Engineer: The target is a bacterial CMP deaminase: MSKWHQRYIDLAHTVASWSKDPSTKVGAVIVSPNREVLSTGYNGFPRGMIDRPDWYADREFKHKHVVHAEANAILNAARYGVRLQGCTLYVTHPPCPSCARTIAQAGIEFVVYDIPTDEGFKERWPLQTMKEAFTLYNLQTSELTPLSL

The starting design is a 67-residue minibinder: GRLFLEFEAGPEDEEELREAARRFFEAMRDDDGDEEEAERALRELLRAMRKAHRRWQARRRRRRRRR

Here is the predicted structure of the unmutated complex.
């Protein structure tokens, strides 16, 4: 495993910690071909929406209104007028197919994702279906293997 | 390089973030670079990011209380 990738994933985890989602905190960073971080994003309600804790605690309401970290990172770059062609997106969770389509449309070429340490993740999440989407959309992806201490 | 966050840091925090980001990006540009320097620069950047976010949240909470 490359220490390069781990360092950017560490940044993404710090970004994830800013999420107000009580159950799933996702963070993303977008890195230029020159290895500069161009943008960050974490999952949360759209800008301007009140971050009420009871709305985040209401699972149905939250899922309807939350913006994913990947989308937020891409749109944050757009707000600053930053081009993402050829960039790498680092994210703390595997992107869902919807986010994978958005990533591809942004011109991002590479995705490096971490695997949550949640005990039930592999059983609950359709990781194989997600990987199939990555292939269909011609995204070059890498799964980050955690380093042992 | 610039680090574009989803929140607007205060002036003092923005300067600290810019310097920490510069050191980290400089350390990452060298393929054969000093691993210890890259790790140190990363730790400083992470610390600066967490500090800036805490201070932003505090400013945001004060404004909400006044309403």
């Amino acid at each position: 495993m490359s220490k390069w990738h781990q360092r950017y994933i560490d940044l993404a985890h710090t970004v994830a910690s800013w999420s107000k989602d009580p159950s799933t905190k996702v963070g993303a960073v977008i890195v230029s071909p020159n290895r500069e971080v161009l943008s960050t994003g974490y999952n949360g309600f759209p800008r301007g929406m009140i971050d009420r804790p009871d709305w985040y605690a209401d699972r149905e309401f939250k899922h309807k209104h939350v913006v994913h970290a990947e989308a937020n990172a891409i749109l944050n770059a757009a707000r600053y007028g930053v081009r993402l062609q050829g960039c790498t997106l680092y994210v703390t969770h595997p992107p869902c197919p919807s986010c994978a389509r958005t990533i591809a449309q942004a011109g991002i070429e590479f995705v490096v994702y971490d695997i949550p340490t949640d005990e039930g993740f592999k059983e609950r999440w359709p990781l194989q279906t997600m990987k199939e989407a990555f292939t269909l959309y011609n995204l070059q992806t890498s799964e980050l293997t955690p380093l042992s201490l | 390089g610039r680090l574009f966050l989803e929140f607007e840091a205060g002036p003092e925090d923005e300067e600290e973030l810019r310097e920490a980001a510069r050191r980290f990006f400089e350390a990452m540009r060298d393929d054969d670079g000093d691993e210890e320097e890259a790790e140190r620069a990363l730790r400083e950047l992470l610390r600066a990011m967490r500090k800036a976010h805490r201070r932003w949240q505090a400013r945001r909470r004060r404004r909400r209380r006044r309403r």

How does it sit?

Analyst: Every structure and outcome here is predicted, with no binding measured. The binder's N-terminal loop runs along a target strand, with Phe4 against the target's Leu38, Ser39, Tyr80 and Val82. Its two helices cover a target helix bearing Arg7, Tyr8, Leu11 and Trp18. Binder Asp31 and Glu39 form salt bridges with target Arg35 and Arg7, respectively.

Engineer: Evaluate F4N/F24I: better binder, worse binder, or equivalent?

Analyst: A much worse binder, as predicted, with no reliable placement on the target. Asparagine puts a small polar group in Phe4's largely hydrophobic site, while isoleucine removes the helix 1 ring that meets target Tyr8. Either could be responsible.

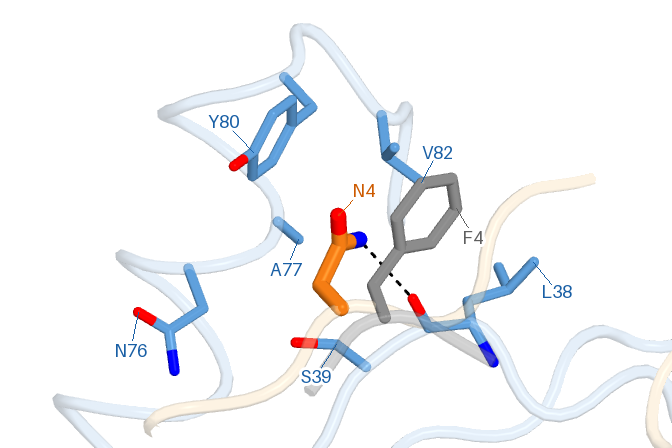
F4N near target Leu38, Tyr80 and Val82, with the old side chain gray, the new one orange and target residues blue. Here and below, any dashes link polar atoms that lie close in one sampled model; the description keeps to bonds found in a majority of the models.

Engineer: Should L42I/Q57Y be considered a gain-of-binding variant?

Analyst: No, predicted binding drops sharply. In helix 2, residue 42 shifts from target Arg7 to Leu11, and Tyr57 leans on target Lys20, which glutamine only grazed. Binder Phe4 loses its backbone hydrogen bond to target Thr40. These modest shifts don't readily explain such a drop.

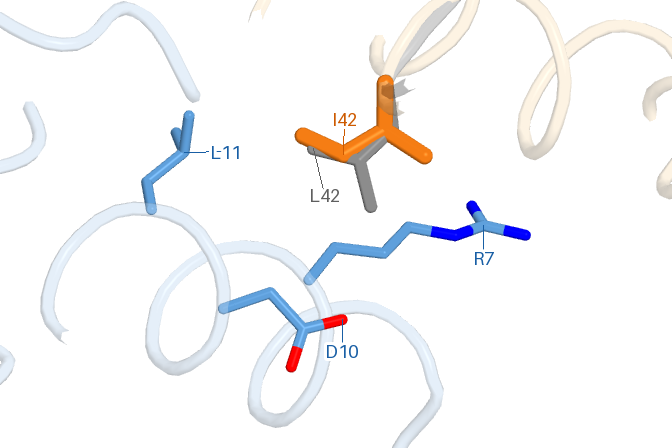
L42I beside target Arg7, Asp10 and Leu11.

Engineer: Could you give me your best estimate of whether E6I/M28E strengthens, weakens or preserves binding?

Analyst: Weakens it greatly, by this estimate, leaving the binder's position uncertain. Isoleucine cannot make Glu6's hydrogen bond to the target's Tyr42 backbone. Glutamate puts a charge where Met28 nestles among target Trp4, Arg7 and Tyr8, which may be costly.

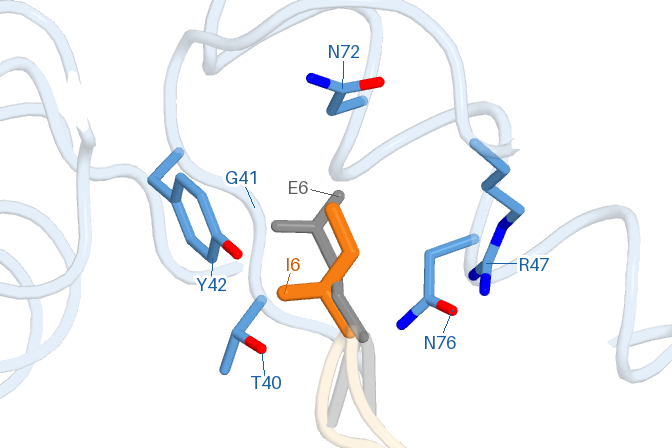
E6I near target Gly41, Tyr42 and Asn76.

Engineer: If we make L5V, do we lose affinity?

Analyst: No, predicted affinity is kept. Both side chains touch target Trp18 from the loop, so a smaller hydrophobic group seems sufficient. Without a gain, the starting sequence remains the working design.

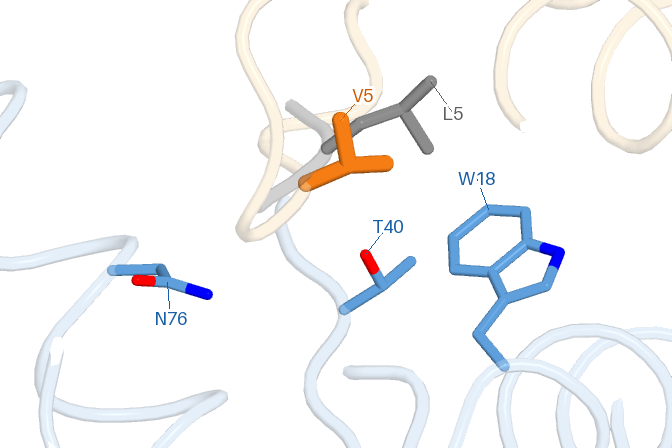
L5V beside target Trp18.

Engineer: Up, down, or flat: binding after L3E/F4I/L45I?

Analyst: Far down in the prediction, with no trustworthy docking. Leu3's hydrophobic contact with target Val37 is a poor job for glutamate, and branched isoleucine may fit Phe4's site badly. Leu45 only brushes target Leu11. The effects can't be separated.

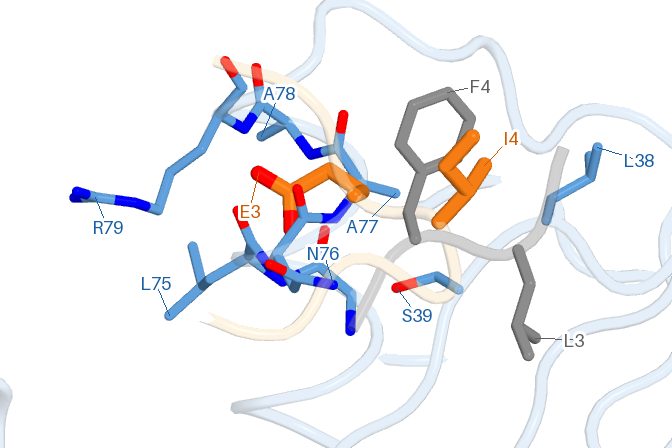
F4I and L3E laid onto the earlier design's pose, near target Leu38, Ser39 and Asn76.

Engineer: Would F4M/D31N/E35Y be considered an affinity-maturing change?

Analyst: No, it badly erodes computed affinity, and no convincing complex emerges. Flexible methionine replaces Phe4's ring, Asp31 loses the charge that pairs with target Arg35, and another acid disappears from the fringe of target Lys3 and Arg7.

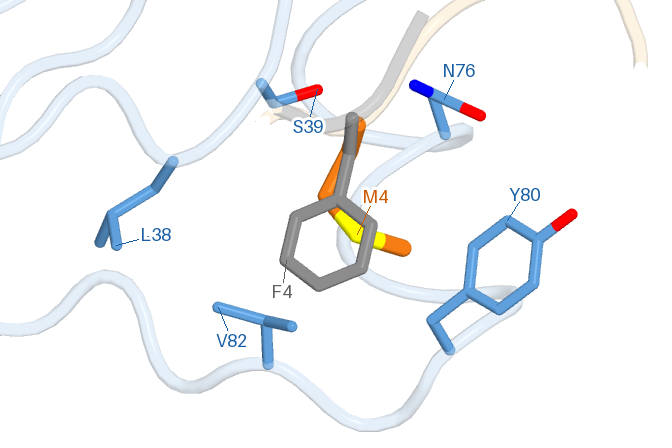
F4M near target Leu38, Tyr80 and Val82.

Engineer: Evaluate R50N: better, worse, or equivalent?

Analyst: A better binder, by prediction. Arg50 in helix 2 hardly reaches target Thr14, whereas the shorter asparagine hydrogen-bonds to target Trp18. That bond plausibly outweighs binder Met49 losing touch with Thr14. This becomes the working design.

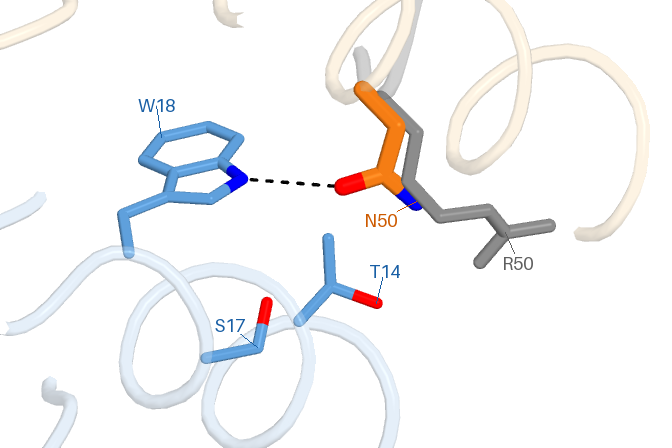
R50N near target Thr14, Ser17 and Trp18.

Engineer: Should E35D be considered a gain-of-binding variant?

Analyst: No, the predicted effect is neutral. In the working design, Glu35 already pairs with target Arg7. Aspartate, at the start of helix 2, bridges to target Lys3 as well, but without evident benefit, so it isn't adopted here.

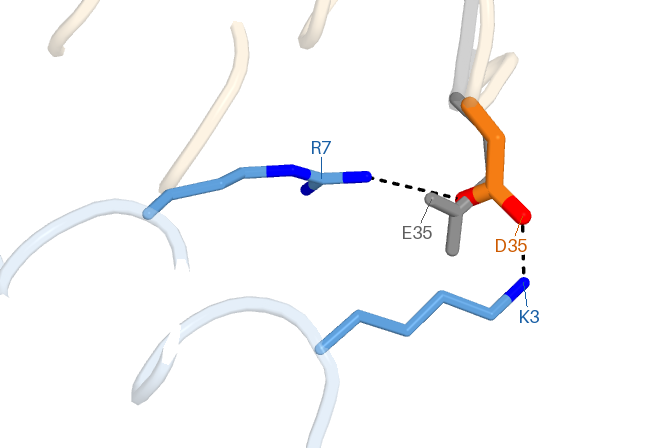
E35D beside target Lys3 and Arg7.

Engineer: What's your best estimate for M28F/D30F: is binding strengthened, weakened or preserved?

Analyst: Greatly weakened, by this estimate, with no dependable binding position. A rigid ring may not fit where Met28 lies among target Trp4, Arg7 and Tyr8. Asp30 only skims target Arg35, but phenylalanine there could disturb the loop between the binder's helices.

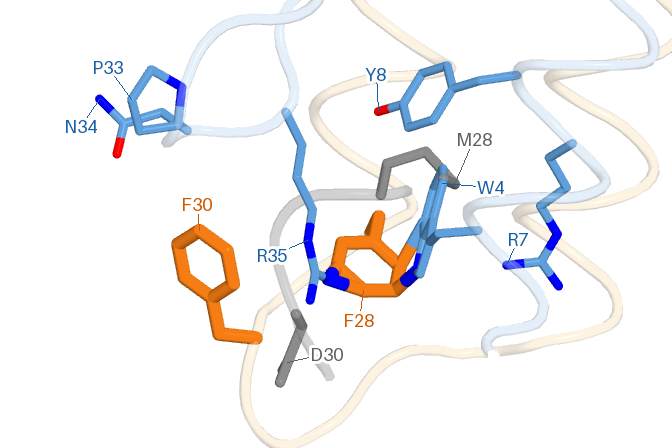
M28F and D30F near target Trp4, Arg7, Tyr8 and Arg35.

Engineer: If we make M49F/N50R/H53Y, do we lose affinity?

Analyst: Yes, predicted affinity falls steeply, and the placement becomes unreliable. All three helix 2 positions contact target Trp18, and Met49 also meets target Leu11. Removing Asn50's hydrogen-bonding amide while enlarging its neighbors may spoil that fit.

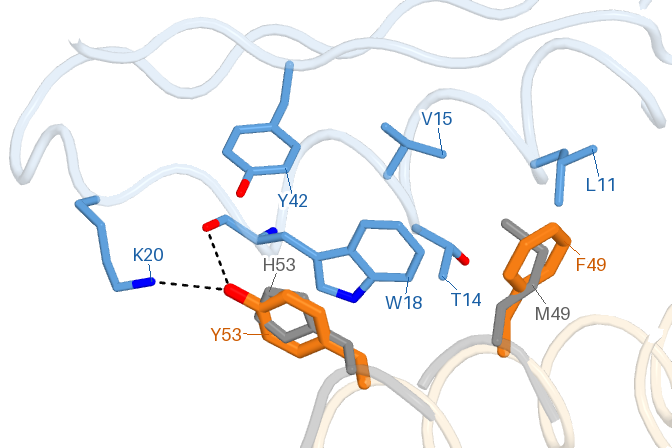
M49F and H53Y near target Leu11, Thr14 and Trp18.

Engineer: Up, down, or flat: binding after F4L/E35D?

Analyst: Up, in the prediction. Leu4 gives up target Val82 but keeps Leu38, Tyr80 and the backbone hydrogen bonds to Thr40 and Asn76, gaining another to Thr40. Asp35 again bridges target Lys3 and Arg7. Since E35D alone was neutral, leucine probably drives the gain, perhaps by letting the loop settle against the strand. Both enter the working design.

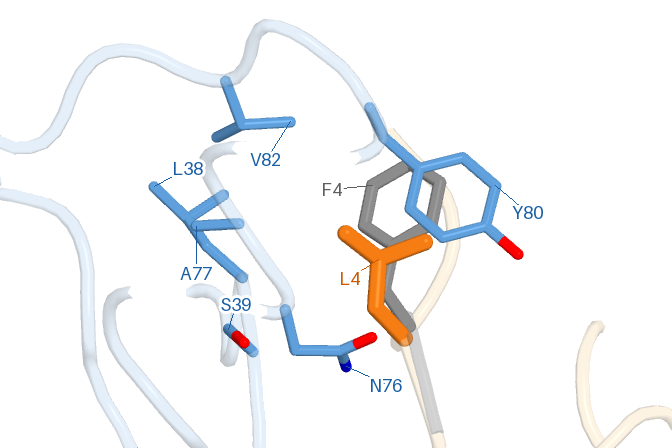
F4L near target Leu38, Asn76, Tyr80 and Val82.

Engineer: Would L4H/E6P/L46K count as affinity-maturing?

Analyst: Yes, it matures the modelled affinity. His4 preserves leucine's contacts. Pro6 gives up glutamate's hydrogen bond to target Tyr42 but rests against Trp18, Thr40 and Tyr42, and may stiffen the loop. In helix 2, Lys46 trades hydrophobic contact with target Leu11 and Thr14 for a salt bridge to Asp10. Binder Gly1 also gains a backbone hydrogen bond to target Glu36. All three replacements carry forward, with no way to divide the credit here.

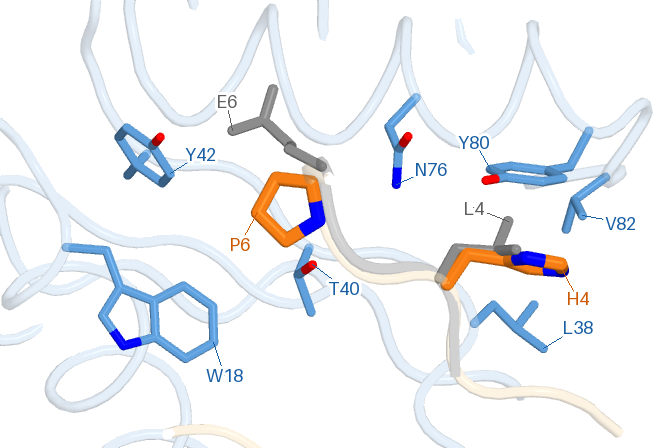
L4H and E6P near target Trp18, Leu38, Thr40, Tyr42 and Tyr80.

Engineer: Evaluate E16A/G33V/K51R: better, worse, or equivalent?

Analyst: Equivalent, as computed. These positions, in helix 1, the connecting loop and helix 2, make no lasting target contact before or after. The working design stands.

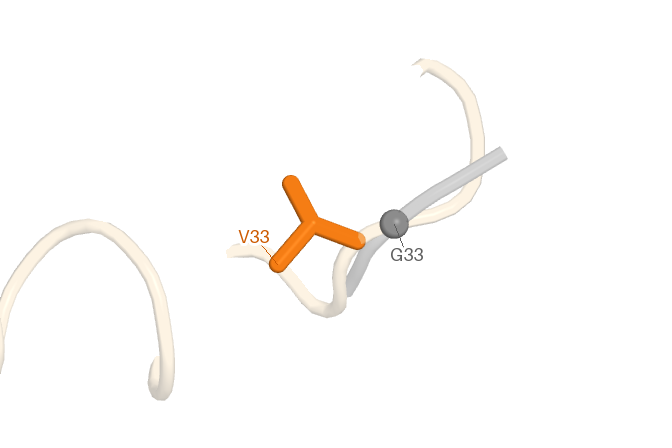
G33V, with no target residue close enough to draw.

Engineer: Should H4F/P6F/M49K be considered a gain-of-binding variant?

Analyst: No, it is predicted to lose heavily, with no credible docked arrangement. Position 4 returns to a residue it once tolerated. Phe6 may crowd Pro6's spot by target Thr40 and Tyr42, while Lys49 brings charge to methionine's hydrophobic contact with target Leu11 and Trp18.

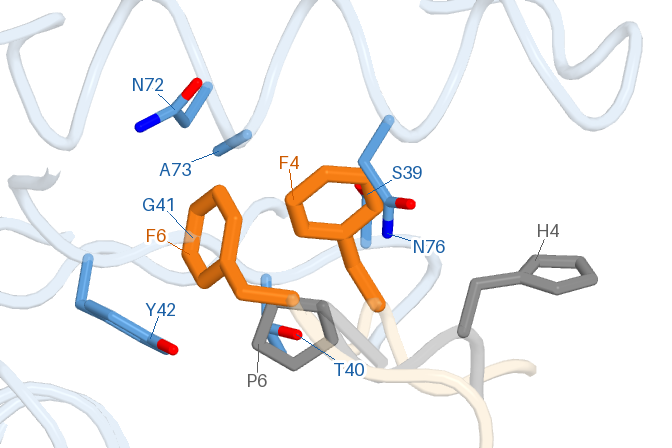
H4F and P6F laid onto the earlier design's pose, near target Thr40, Tyr42 and Asn76.

Engineer: By your best estimate, does E39D strengthen, weaken or preserve binding?

Analyst: Preserves it, by this estimate. Either acid reaches from helix 2 to form the salt bridge with target Arg7, suggesting that length matters little. Glu39 stays.

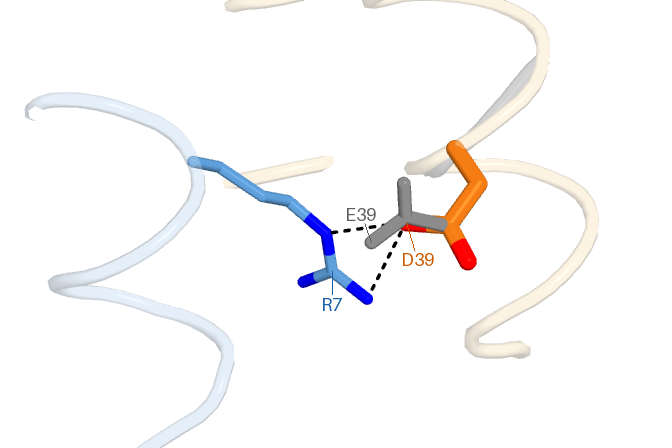
E39D beside target Arg7.

Engineer: If we make R43E, do we lose affinity?

Analyst: No, computed affinity holds despite the charge reversal. Neither residue at this helix 2 position steadily touches the target. Binder Gly1's bond to target Glu36 disappears without apparent cost. Arg43 stays.

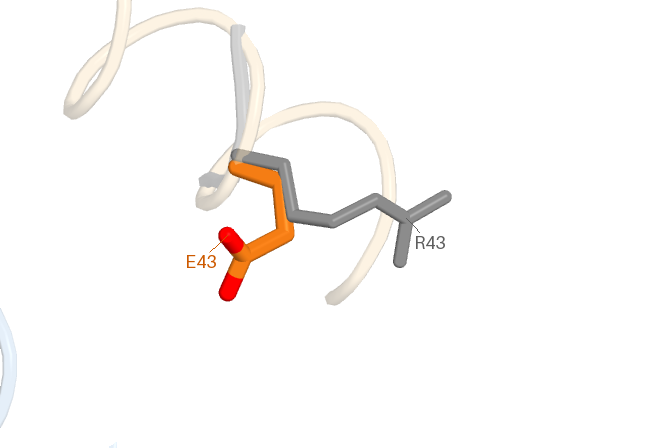
R43E, with no target residue near enough to show.

Engineer: Up, down, or flat: binding after L3F?

Analyst: Flat, in the prediction. The ring extends this loop position's contact from target Val37 to Leu38 and Thr40, but binder His4 loses Leu38 and Gly1 loses its hydrogen bond. The changes may cancel, and Leu3 stays.

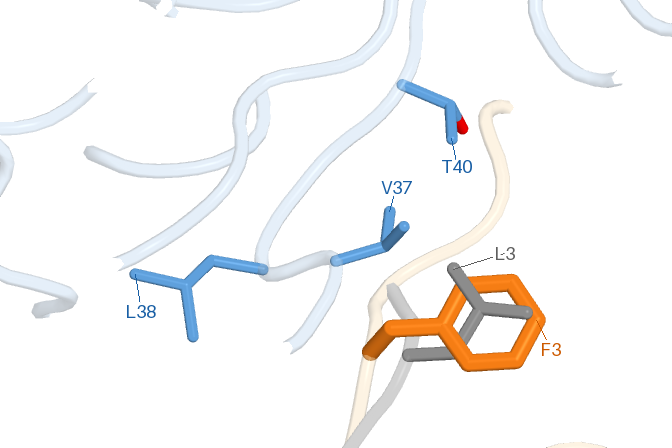
L3F beside target Val37, Leu38 and Thr40.

Engineer: Would P6A be considered an affinity-maturing change?

Analyst: No, it erodes predicted affinity. Alanine keeps target Tyr42 and makes a backbone hydrogen bond to Thr40, but no longer reaches Trp18. Binder His4 also loses its Leu38 contact and a hydrogen bond to Thr40. Proline's ring probably both fills the space and holds the loop in shape, so it stays.

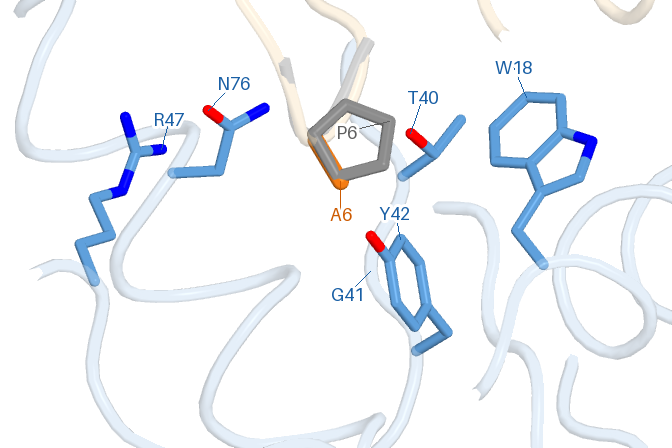
P6A near target Trp18, Thr40 and Tyr42.

Engineer: Evaluate Q57E/R67Q: better, worse, or equivalent?

Analyst: Equivalent, by prediction. Glu57 turns a glancing contact from helix 2 into a salt bridge with target Lys20, perhaps too exposed to help much. The C-terminal residue stays clear of the target either way. Neither replacement is kept.

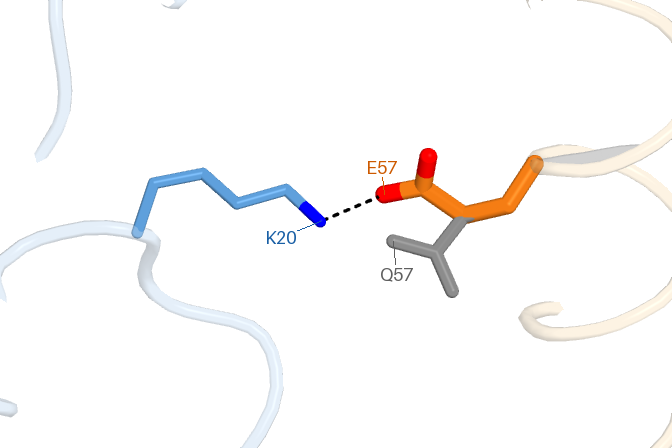
Q57E beside target Lys20.

Engineer: Which design is best overall?

Analyst: The working design, which differs from the start by F4H/E6P/E35D/L46K/R50N. It has a confidently modelled interface and is predicted to bind far better.

Its sequence is: GRLHLPFEAGPEDEEELREAARRFFEAMRDDDGDDEEAERALRELKRAMNKAHRRWQARRRRRRRRR

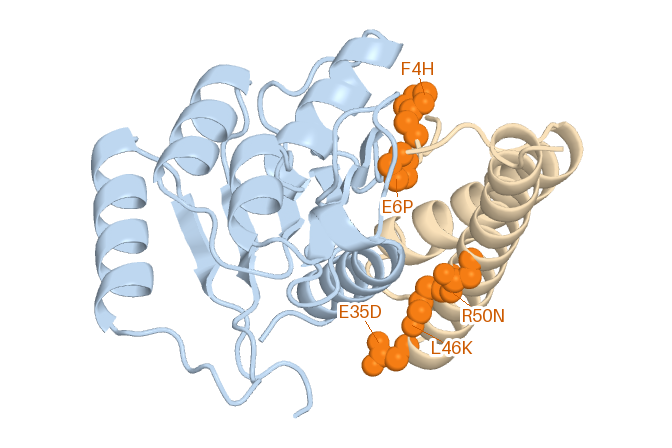
The whole final complex, with the target pale blue, the binder pale orange and side chains that differ from the start as orange spheres.

Engineer: What does this target want from a binder?

Analyst: The predictions favor a loop whose backbone hydrogen-bonds to target Thr40 and Asn76, with leucine or histidine at binder position 4 against target Leu38 and Tyr80. At position 6 they prefer proline to alanine. Target Trp18 is best served by hydrophobic neighbors at binder positions 5, 6, 7 and 49, with His53 alongside and Asn50 supplying a hydrogen bond.

Along the target helix, the favored design keeps Phe24, Met28 and Leu42 as nonpolar contacts. Its acids at 31, 35 and 39 face target Arg35, Lys3 and Arg7, and its Lys46 faces target Asp10.

The predictions caution against charge or added bulk at binder positions 28 and 49, and against asparagine, isoleucine or methionine at 4, though each of these appeared only alongside other replacements. Extra salt bridges to target Lys3 or Lys20, and changes away from the interface, bring no clear predicted gain.